# Antibody Fv variants against a Streptomyces DksA/TraR zinc finger protein

The target was a zinc finger DksA/TraR C4-type domain-containing protein from Streptomyces.

Target sequence: MVKNQIIGDRGTRPSPLSSEDLAVLRDDLREQRLFREDQLRQIAALPARTDEPVPGRADEPVRRRSAAQTEVRVKLAASARMVLADVEAALDRIAEGRYGRCQLCRRAIDRDRLMIVPQARYCARCQQVREAGR

Starting Fv, numbered sequentially along each chain: VH: QVQLQQSGPRLVRPSQTLSLTCAISGDSVTTTGKLWSWIRQSPSRGLEWLGRTFYYDRWYNDYAVSVKSRITVNPDTSRNQFTLQLNSVTPEDTALYYCAREAQHDRYFYFDYWGQGTLVTVSS VL: QSALTQPASVSGSPGQSITISCTGTSSRAGRLGGVSWYQQHPDKAPKVLLYDVSKRPSGVSSRFSGSKSGNTASLTISGLQAEDQADYHCSSSQGFRGVVFGGGTKLTVL

The predicted pose of the binder on its target:
């Protein structure tokens, strides 16, 4: 094994965020905000079940259909609200010049992780510590 | 190694909820850097990504614009699986459904393991 | 309509090289990012051949290679073999919007 200095380098290094990376992430966050706002509007506009009223304690097939539809709508709305809040907070961090740093240890969050979750608040290590403390 | 095994009904009535399950062996649904997706395939539309779930500091979801108002993808850590639920299906949702794992390289993702596929027909 | 355009079919003889193109559009949704290629035999799930334009997973033959120029990615299969007869799909990674697939290309080995 050729020694490359123990700096955690195995032929790939985490790249810092370039100005181009930041512009892409900002645009993606703005677009996700619009997406989630529209998603929530669509869910809120769904009709109350006027065209297929749910029987009281009626037919089990009808109850299963209603329960499943309600579960999806509730989960979808809750998820959209949580993501929207995180996206808005991430846009604030960009505006304040703080984006891309872990909110606990201030070290850079891995670039590859920000490409998946632009709204992320913590690096992988601090995320693990938070889960252990909870 | 990693295997994805699908299950769920093959016939669903219009207006009902389509539900499919993908069981994972050889990996965990909570593995960092892995995303858990549903994709469908039909002759008229080809392959179409629908949505995914993944864990980072909490659970996240991303959904295709075409289904964003009626889809969820949910993990079940106790059974090491993830599910698709698609509300208010129509015959247009008839397709061969796949679950798949996404792996990350740099800032991009690709599907490195796929389930066996489940043909779902939406018909009266 | 697919945001990524592939030819519907291509053909070649054993031993030849063939190339399958995948062209995005100028729109945000059609912009090529990390491009991947999948091989799909009849009645089988897709299998990844290439990711991030040109990278091969372990176990994929070096006969499969990839490139990208501008908004067009290419899959090249050298030394064409009968078992290469399959459908080929390109994809582009799109962040929270997920993944966009091309319409697919049927390769016939003559």
């Amino acid at each position: 094994m050729v020694k490359n200095q123990i700096i955690g380098d195995r032929g790939t290094r985490p790249s810092p965020l370039s100005s181009e990376d930041l512009a892409v992430l900002r645009d993606d966050l703005r677009e996700q905000r619009l997406f989630r706002e529209d998603q929530l509007r669509q869910i809120a506009a769904l009709p109350a079940r006027t065209d297929e009223p749910v029987p009281g304690r009626a037919d089990e097939p009808v109850r299963r259909r209603s329960a499943a539809q309600t579960e999806v709508r509730v989960k979808l709305a809750a998820s959209a609200r949580m993501v929207l809040a995180d996206v808005e907070a991430a846009l604030d961090r960009i505006a304040e010049g703080r984006y891309g740093r872990c909110q606990l240890c201030r070290r850079a969050i891995d670039r590859d992780r920000l490409m998946i979750v632009p709204q992320a608040r913590y690096c992988a290590r601090c995320q693990q510590v938070r889960e252990a403390g909870r | 190694q990693v295997q994805l095994q699908q299950s769920g009904p093959r016939l669903v009535r219009p207006s009902q909820t389509l539900s499919l399950t993908c069981a994972i062996s050889g990996d965990s649904v909570t593995t960092t850097g892995k995303l858990w997706s549903w994709i469908r395939q039909s002759p008229s539309r080809g392959l179409e990504w629908l949505g995914r779930t993944f864990y980072y500091d909490r659970w996240y979801n991303d959904y295709a614009v075409s289904v964003k108002s009626r889809i969820t993808v949910n993990p079940d850590t106790s059974r090491n699986q993830f599910t698709l639920q698609l509300n208010s299906v129509t015959p247009e949702d008839t397709a061969l459904y796949y679950c798949a794992r996404e792996a990350q390289h740099d800032r991009y993702f690709y599907f490195d393991y796929w389930g066996q596929g489940t043909l779902v027909t939406v018909s009266s | 309509q697919s945001a990524l355009t592939q030819p519907a079919s291509v053909s070649g003889s054993p031993g030849q090289s063939i190339t399958i193109s995948c062209t995005g559009t100028s729109s945000r949704a059609g912009r090529l990012g990390g491009v991947s290629w999948y091989q799909q035999h009849p009645d089988k799930a897709p299998k990844v051949l290439l990711y991030d334009v040109s990278k091969r997973p372990s176990g994929v033959s070096s006969r499969f290679s990839g490139s990208k120029s501008g908004n067009t990615a290419s899959l090249t299969i050298s030394g064409l073999q009968a078992e290469d007869q399959a459908d080929y799909h390109c994809s582009s990674s799109q962040g929270f919007r997920g993944v966009v697939f091309g319409g697919g290309t049927k390769l016939t080995v003559l």

Nothing was measured in an assay; all structures and binding effects were model predictions.

## The heavy and light CDR loops

Trial 1 made heavy Gln104→Phe + light Phe96→Asp in the starting Fv, the initial baseline. The glutamine had hydrogen-bonded to the backbone of target Asp112 and touched Ile116; the phenylalanine had rested on target Glu31, Gln32 and Phe35. Following these substitutions, predicted binding was greatly reduced. No reliable complex emerged. Losing the hydrogen bond or placing an acid near target Glu31 could each have contributed.

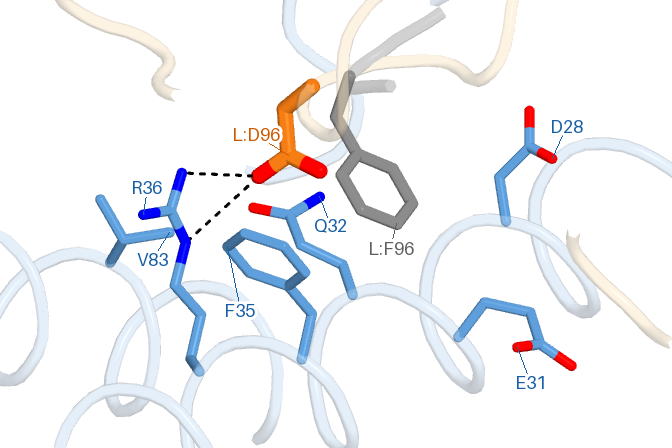
Light Phe96→Asp, with the old side chain gray, the new one orange and target residues, including Glu31, Gln32 and Phe35, blue. In every panel, a dashed line is a polar contact in that particular model; the discussion ignores those that don't recur across predictions.

Trial 2 combined heavy Tyr55→Leu + heavy Asp106→Gly + light Arg28→His. The old residues had formed, respectively, a hydrogen bond to target Glu131 and salt bridges to target Arg111 and Glu31. Computed binding was essentially unaltered. The replacements grazed the target at most, suggesting that these three polar links together added little.

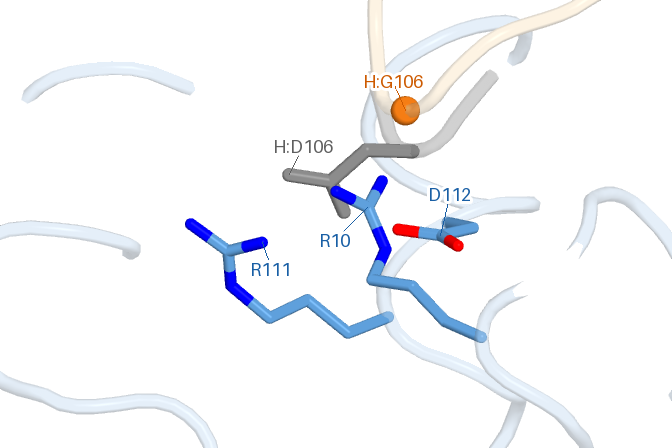
Heavy Asp106→Gly beside target Arg111 and Asp112.

Trial 3 made heavy Gln104→Lys + heavy Phe109→Trp + light Arg28→His. Both heavy residues had touched target Ile116, the glutamine also bonding to the Asp112 backbone, while the arginine had paired with target Glu31. The variant was predicted to lose much of its affinity. It could not be placed reliably. Since light His28 had been tolerated in trial 2, the heavy substitutions were the likelier cause.

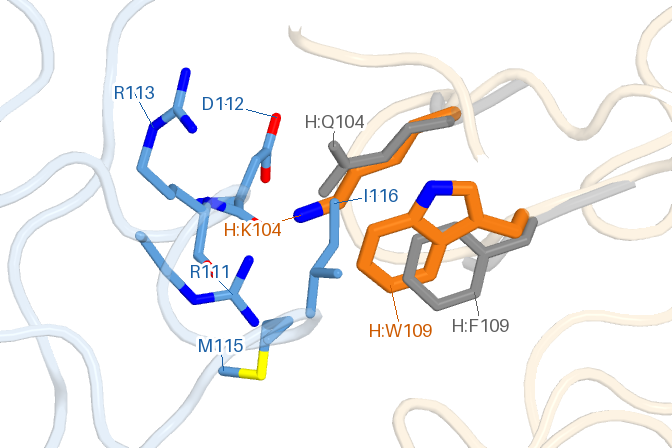
Heavy Gln104→Lys + heavy Phe109→Trp, overlaid on the baseline pose near target Asp112 and Ile116.

Trial 4 tested heavy Tyr60→Phe, at a CDR-H2 residue lying against target Val117 and Gln119. In the model, this seemed to diminish affinity. The ring still met Gln119 but no longer Val117, so the hydroxyl may have helped seat it against this target loop.

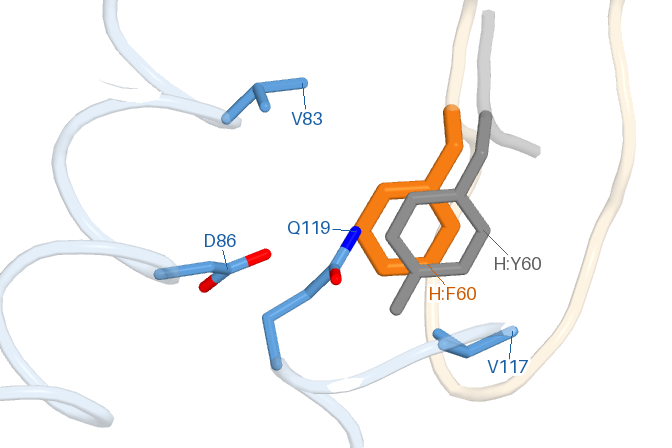
Heavy Tyr60→Phe beside target Val117 and Gln119.

Trial 5 reversed a CDR-H3 charge with heavy Arg107→Asp. The arginine had formed a salt bridge with target Asp21 and leaned on Met115, close to the like-charged Arg111. One would expect this variant to bind more weakly than the baseline. The aspartate only brushed target Asp112, and the Fv shifted, rearranging contacts elsewhere. The side chain was probably too short to reach target Met115.

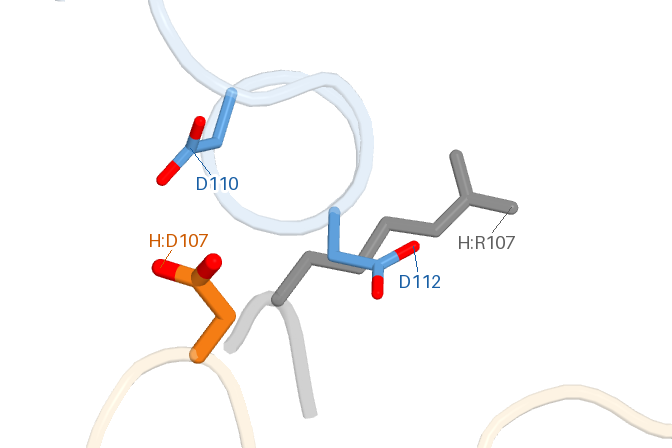
Heavy Arg107→Asp near target Asp110 and Asp112, with the old binder overlaid on the new pose.

Trial 6 combined heavy Arg107→Glu + heavy Phe109→Tyr + light Arg28→His. The heavy arginine had contacted target Asp21 and Met115, the phenylalanine Ile116, and the light arginine Glu31. Following these substitutions, predicted binding was about the same. Heavy Glu107 retained target Met115 and took over the Arg111 salt bridge from heavy Asp106. Heavy Tyr109 stayed on target Ile116, while light His28 made only faint contact. Set beside trial 5, this suggested that reach mattered more than charge at heavy 107.

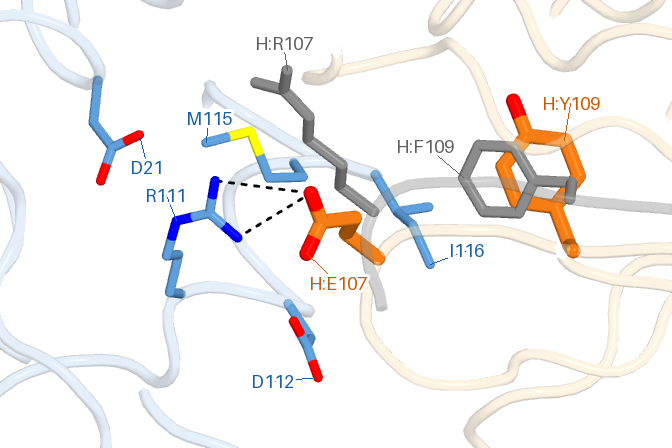
Heavy Arg107→Glu + heavy Phe109→Tyr beside target Arg111, Met115 and Ile116.

## Around target Ile116 and Glu31

Trial 7 made heavy Phe54→Asp, replacing a CDR-H2 ring that lay against target Ile116. Computed binding was far weaker. The model found no dependable arrangement, plausibly because a carboxylate is costly to bury beside a hydrophobic side chain.

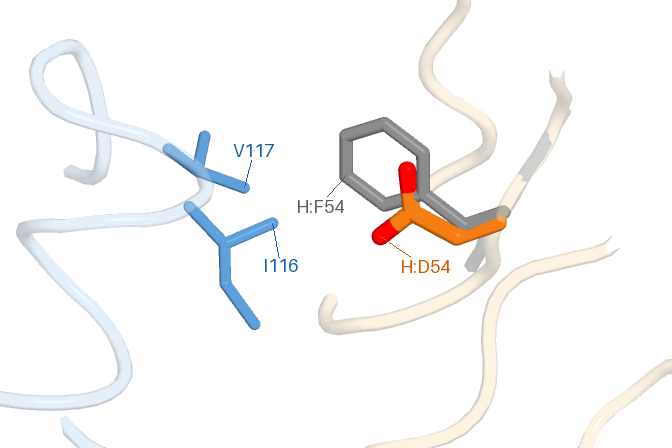
Heavy Phe54→Asp, overlaid on the baseline pose beside target Ile116 and Val117.

Trial 8 altered CDR-L3 with light Phe96→Leu + light Arg97→Glu. The ring had covered target Glu31, Gln32 and Phe35, and the arginine had paired with Glu31. The variant was predicted to lose affinity sharply. Its placement was uncertain. Repulsion from target Glu31 and poorer coverage of that helix were both possible causes.

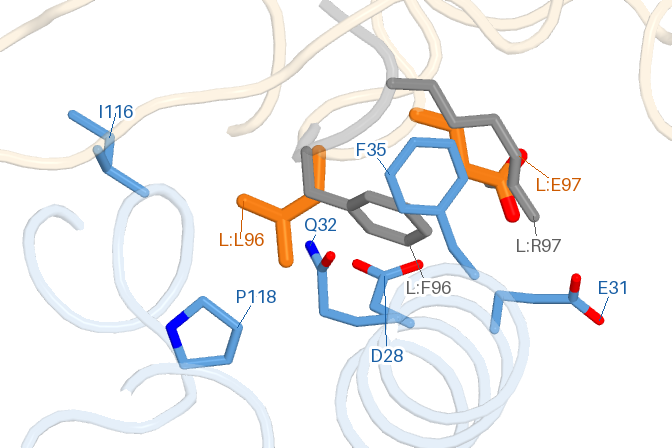
Light Phe96→Leu + light Arg97→Glu beside target Asp28, Glu31, Gln32 and Phe35.

Trial 9 tested heavy Leu35→Trp at a CDR-H1 position with no consistent target contact. The substitution seemed to diminish modelled affinity. Tryptophan reached target Ile116, but heavy Asp106 lost its salt bridge to target Arg111. Trial 2 had tolerated losing that bridge, so crowding may have mattered more.

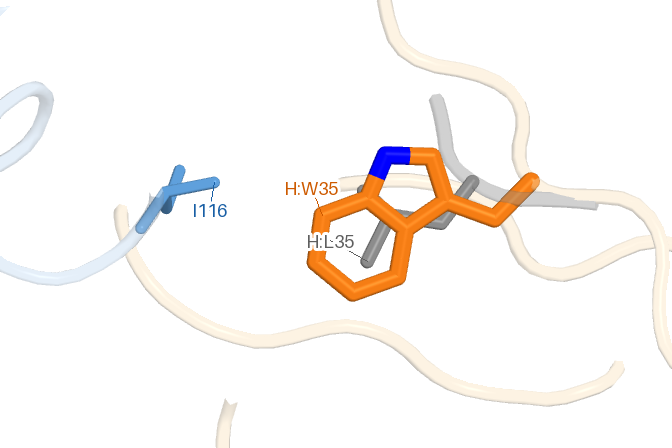
Heavy Leu35→Trp beside target Ile116.

Trial 10 made heavy Phe109→Leu, at a CDR-H3 residue resting on target Ile116. One would expect this variant to bind more tightly, and it became the baseline. Leucine touched the same residue, so the contacts alone did not explain the gain; a smaller aliphatic side chain may have fitted more comfortably.

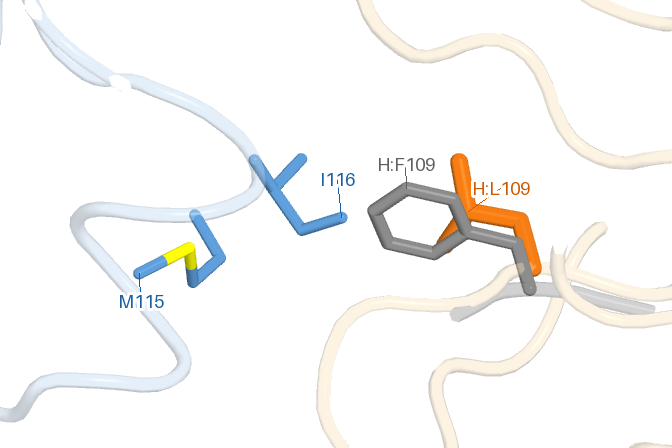
Heavy Phe109→Leu beside target Met115 and Ile116.

## CDR-H2 and the surrounding loops

Trial 11 combined heavy Tyr56→Lys + light Arg28→Asn + light Phe96→Ser. The tyrosine had contacted target Arg113, Ile116 and Val117; both light residues had engaged target Glu31, the ring also covering Gln32 and Phe35. Following these substitutions, predicted binding was greatly reduced. No trustworthy complex resulted. A lysine near target Arg113 or the missing light-chain ring might have been responsible.

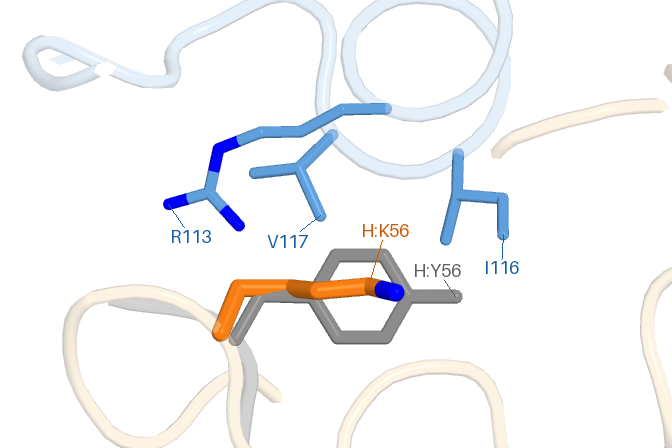
Heavy Tyr56→Lys beside target Arg113, Ile116 and Val117.

Trial 12 made heavy Leu35→Thr + heavy Tyr60→Lys + heavy Leu109→Trp. Heavy Leu35 had grazed target Ile116, heavy Leu109 had pressed against it, and the tyrosine had met target Val117 and Gln119. Computed binding was far weaker. The lysine instead touched target Met82 and paired with Asp86, tryptophan stayed on Ile116, and threonine made no lasting contact. The new salt bridge apparently could not offset lost loop packing or added bulk.

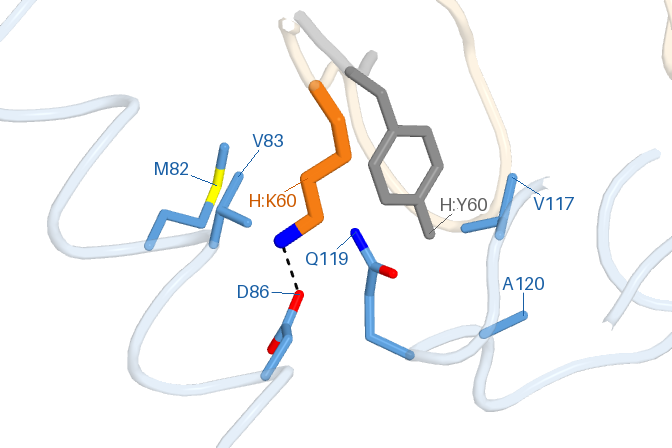
Heavy Tyr60→Lys among target Met82, Asp86, Val117 and Gln119.

Trial 13 tested heavy Tyr56→Thr, removing the ring that touched target Arg113, Ile116 and Val117. The variant was predicted to keep roughly the baseline's affinity and was not carried forward. Threonine retained only Arg113, and heavy Leu109 came off target Ile116. A new salt bridge between heavy Asp57 and target Arg113 may have compensated.

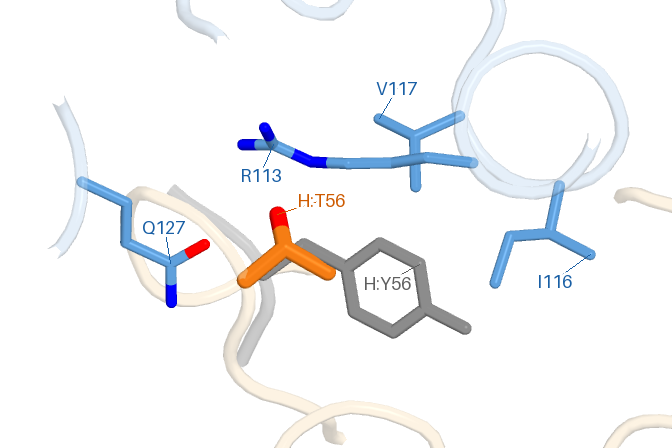
Heavy Tyr56→Thr beside target Arg113, Ile116 and Val117.

Trial 14 combined heavy Asp57→Lys + heavy Arg107→Thr + light Phe96→Arg. The aspartate had hydrogen-bonded with target Arg121 and Gln127 and touched Tyr122. The arginine had leaned on target Met115, and the phenylalanine on Glu31, Gln32 and Phe35. The combination seemed to diminish modelled affinity severely. Without a reliable structure the cause stayed open, although replacing light Phe96 was a recurring suspect.

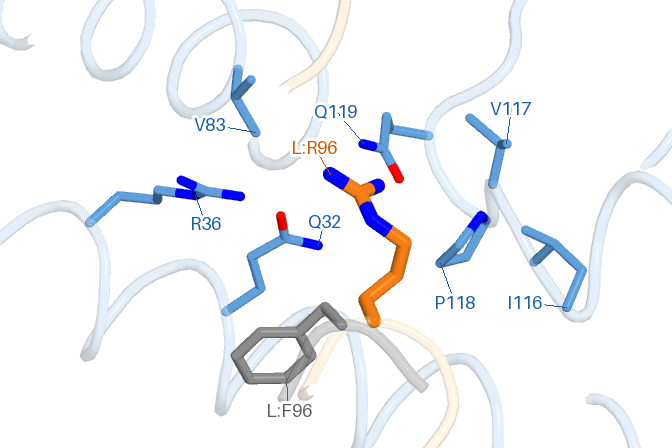
Light Phe96→Arg, overlaid on the baseline pose near target Gln32, Arg36 and Pro118.

Trial 15 made heavy Asp57→Arg + light Arg28→Lys. The aspartate had engaged target Arg121, Tyr122 and Gln127, and the light arginine had paired with target Glu31. One would expect tighter binding from this variant, which became the baseline. Heavy Arg57 lay along target Ala124, Gln127 and Gln128, hydrogen-bonding to the last, while light Lys28 only skimmed target Asp27 and Glu31. Heavy Arg58 gained target Gln127 and Glu131, though heavy Tyr55 lost Glu131 and heavy Tyr60 lost Gln119. Broader contact with this helix may have helped, but neither substitution was tested alone.

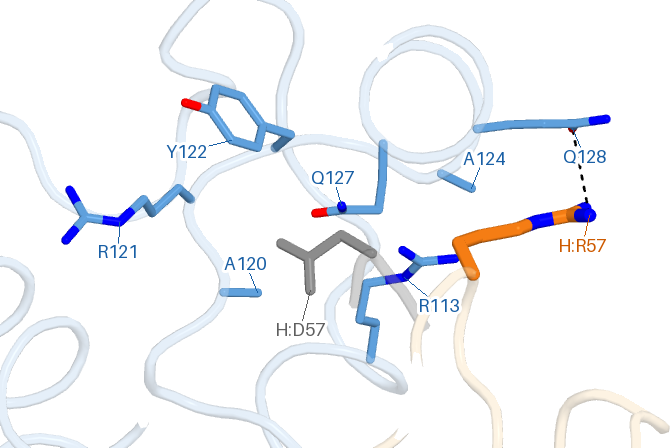
Heavy Asp57→Arg beside target Ala124, Gln127 and Gln128.

Trial 16 combined heavy Arg57→Gly + heavy Phe111→Leu + light Lys28→Asn. The arginine had contacted target Ala124, Gln127 and Gln128, the phenylalanine had no regular target partner, and the lysine had skimmed target Asp27 and Glu31. Following these substitutions, predicted binding was enhanced, and all three were kept. Glycine and asparagine made only glancing contacts, leucine made no stable one, and heavy Tyr56 lost its packing against target Arg113. These contacts did not explain the gain; glycine may have relaxed CDR-H2, or leucine may have adjusted the base of CDR-H3.

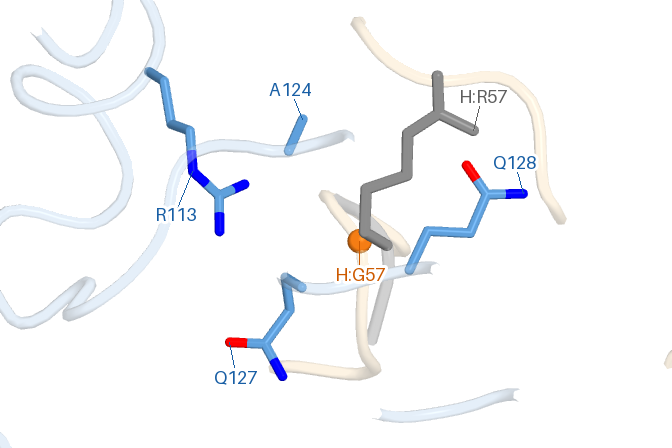
Heavy Arg57→Gly beside target Arg113, Ala124, Gln127 and Gln128.

## The whole interface

The best design carried heavy Asp57→Gly + heavy Phe109→Leu + heavy Phe111→Leu + light Arg28→Asn relative to the start. It was predicted to bind far better, through a confidently modelled interface.

Final Fv: VH: QVQLQQSGPRLVRPSQTLSLTCAISGDSVTTTGKLWSWIRQSPSRGLEWLGRTFYYGRWYNDYAVSVKSRITVNPDTSRNQFTLQLNSVTPEDTALYYCAREAQHDRYLYLDYWGQGTLVTVSS VL: QSALTQPASVSGSPGQSITISCTGTSSNAGRLGGVSWYQQHPDKAPKVLLYDVSKRPSGVSSRFSGSKSGNTASLTISGLQAEDQADYHCSSSQGFRGVVFGGGTKLTVL

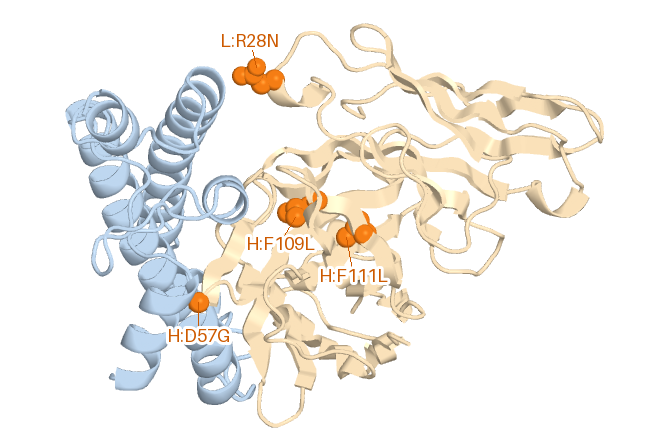
The final complex, with the target pale blue, the binder pale orange and side chains differing from the start as orange spheres.

The predictions favored hydrophobic cover over target Ile116 and Val117: phenylalanine at heavy 54, tyrosine at heavy 60 and leucine at heavy 109. Nearby, they favored a side chain at heavy 107 long enough to reach target Met115. Evidence from combined substitutions also supported keeping heavy Gln104 on the target Asp112 backbone, and aromatic light Phe96 and basic light Arg97 on the target helix bearing Glu31. Heavy framework residues, including Asp62, Lys68, Thr72 and Asn87, contacted target Arg36, Asp38, Val72 and Gln69 but were never varied.

Heavy 57 and light 28 appeared to need no firm side-chain contact, and heavy 56 tolerated threonine. The predictions disfavored aspartate at heavy 54 or 107, tryptophan at heavy 35 and removal of the heavy Tyr60 hydroxyl. Tryptophan at heavy 109 and every replacement of light Phe96 appeared only in much poorer variants, although none of those substitutions was isolated.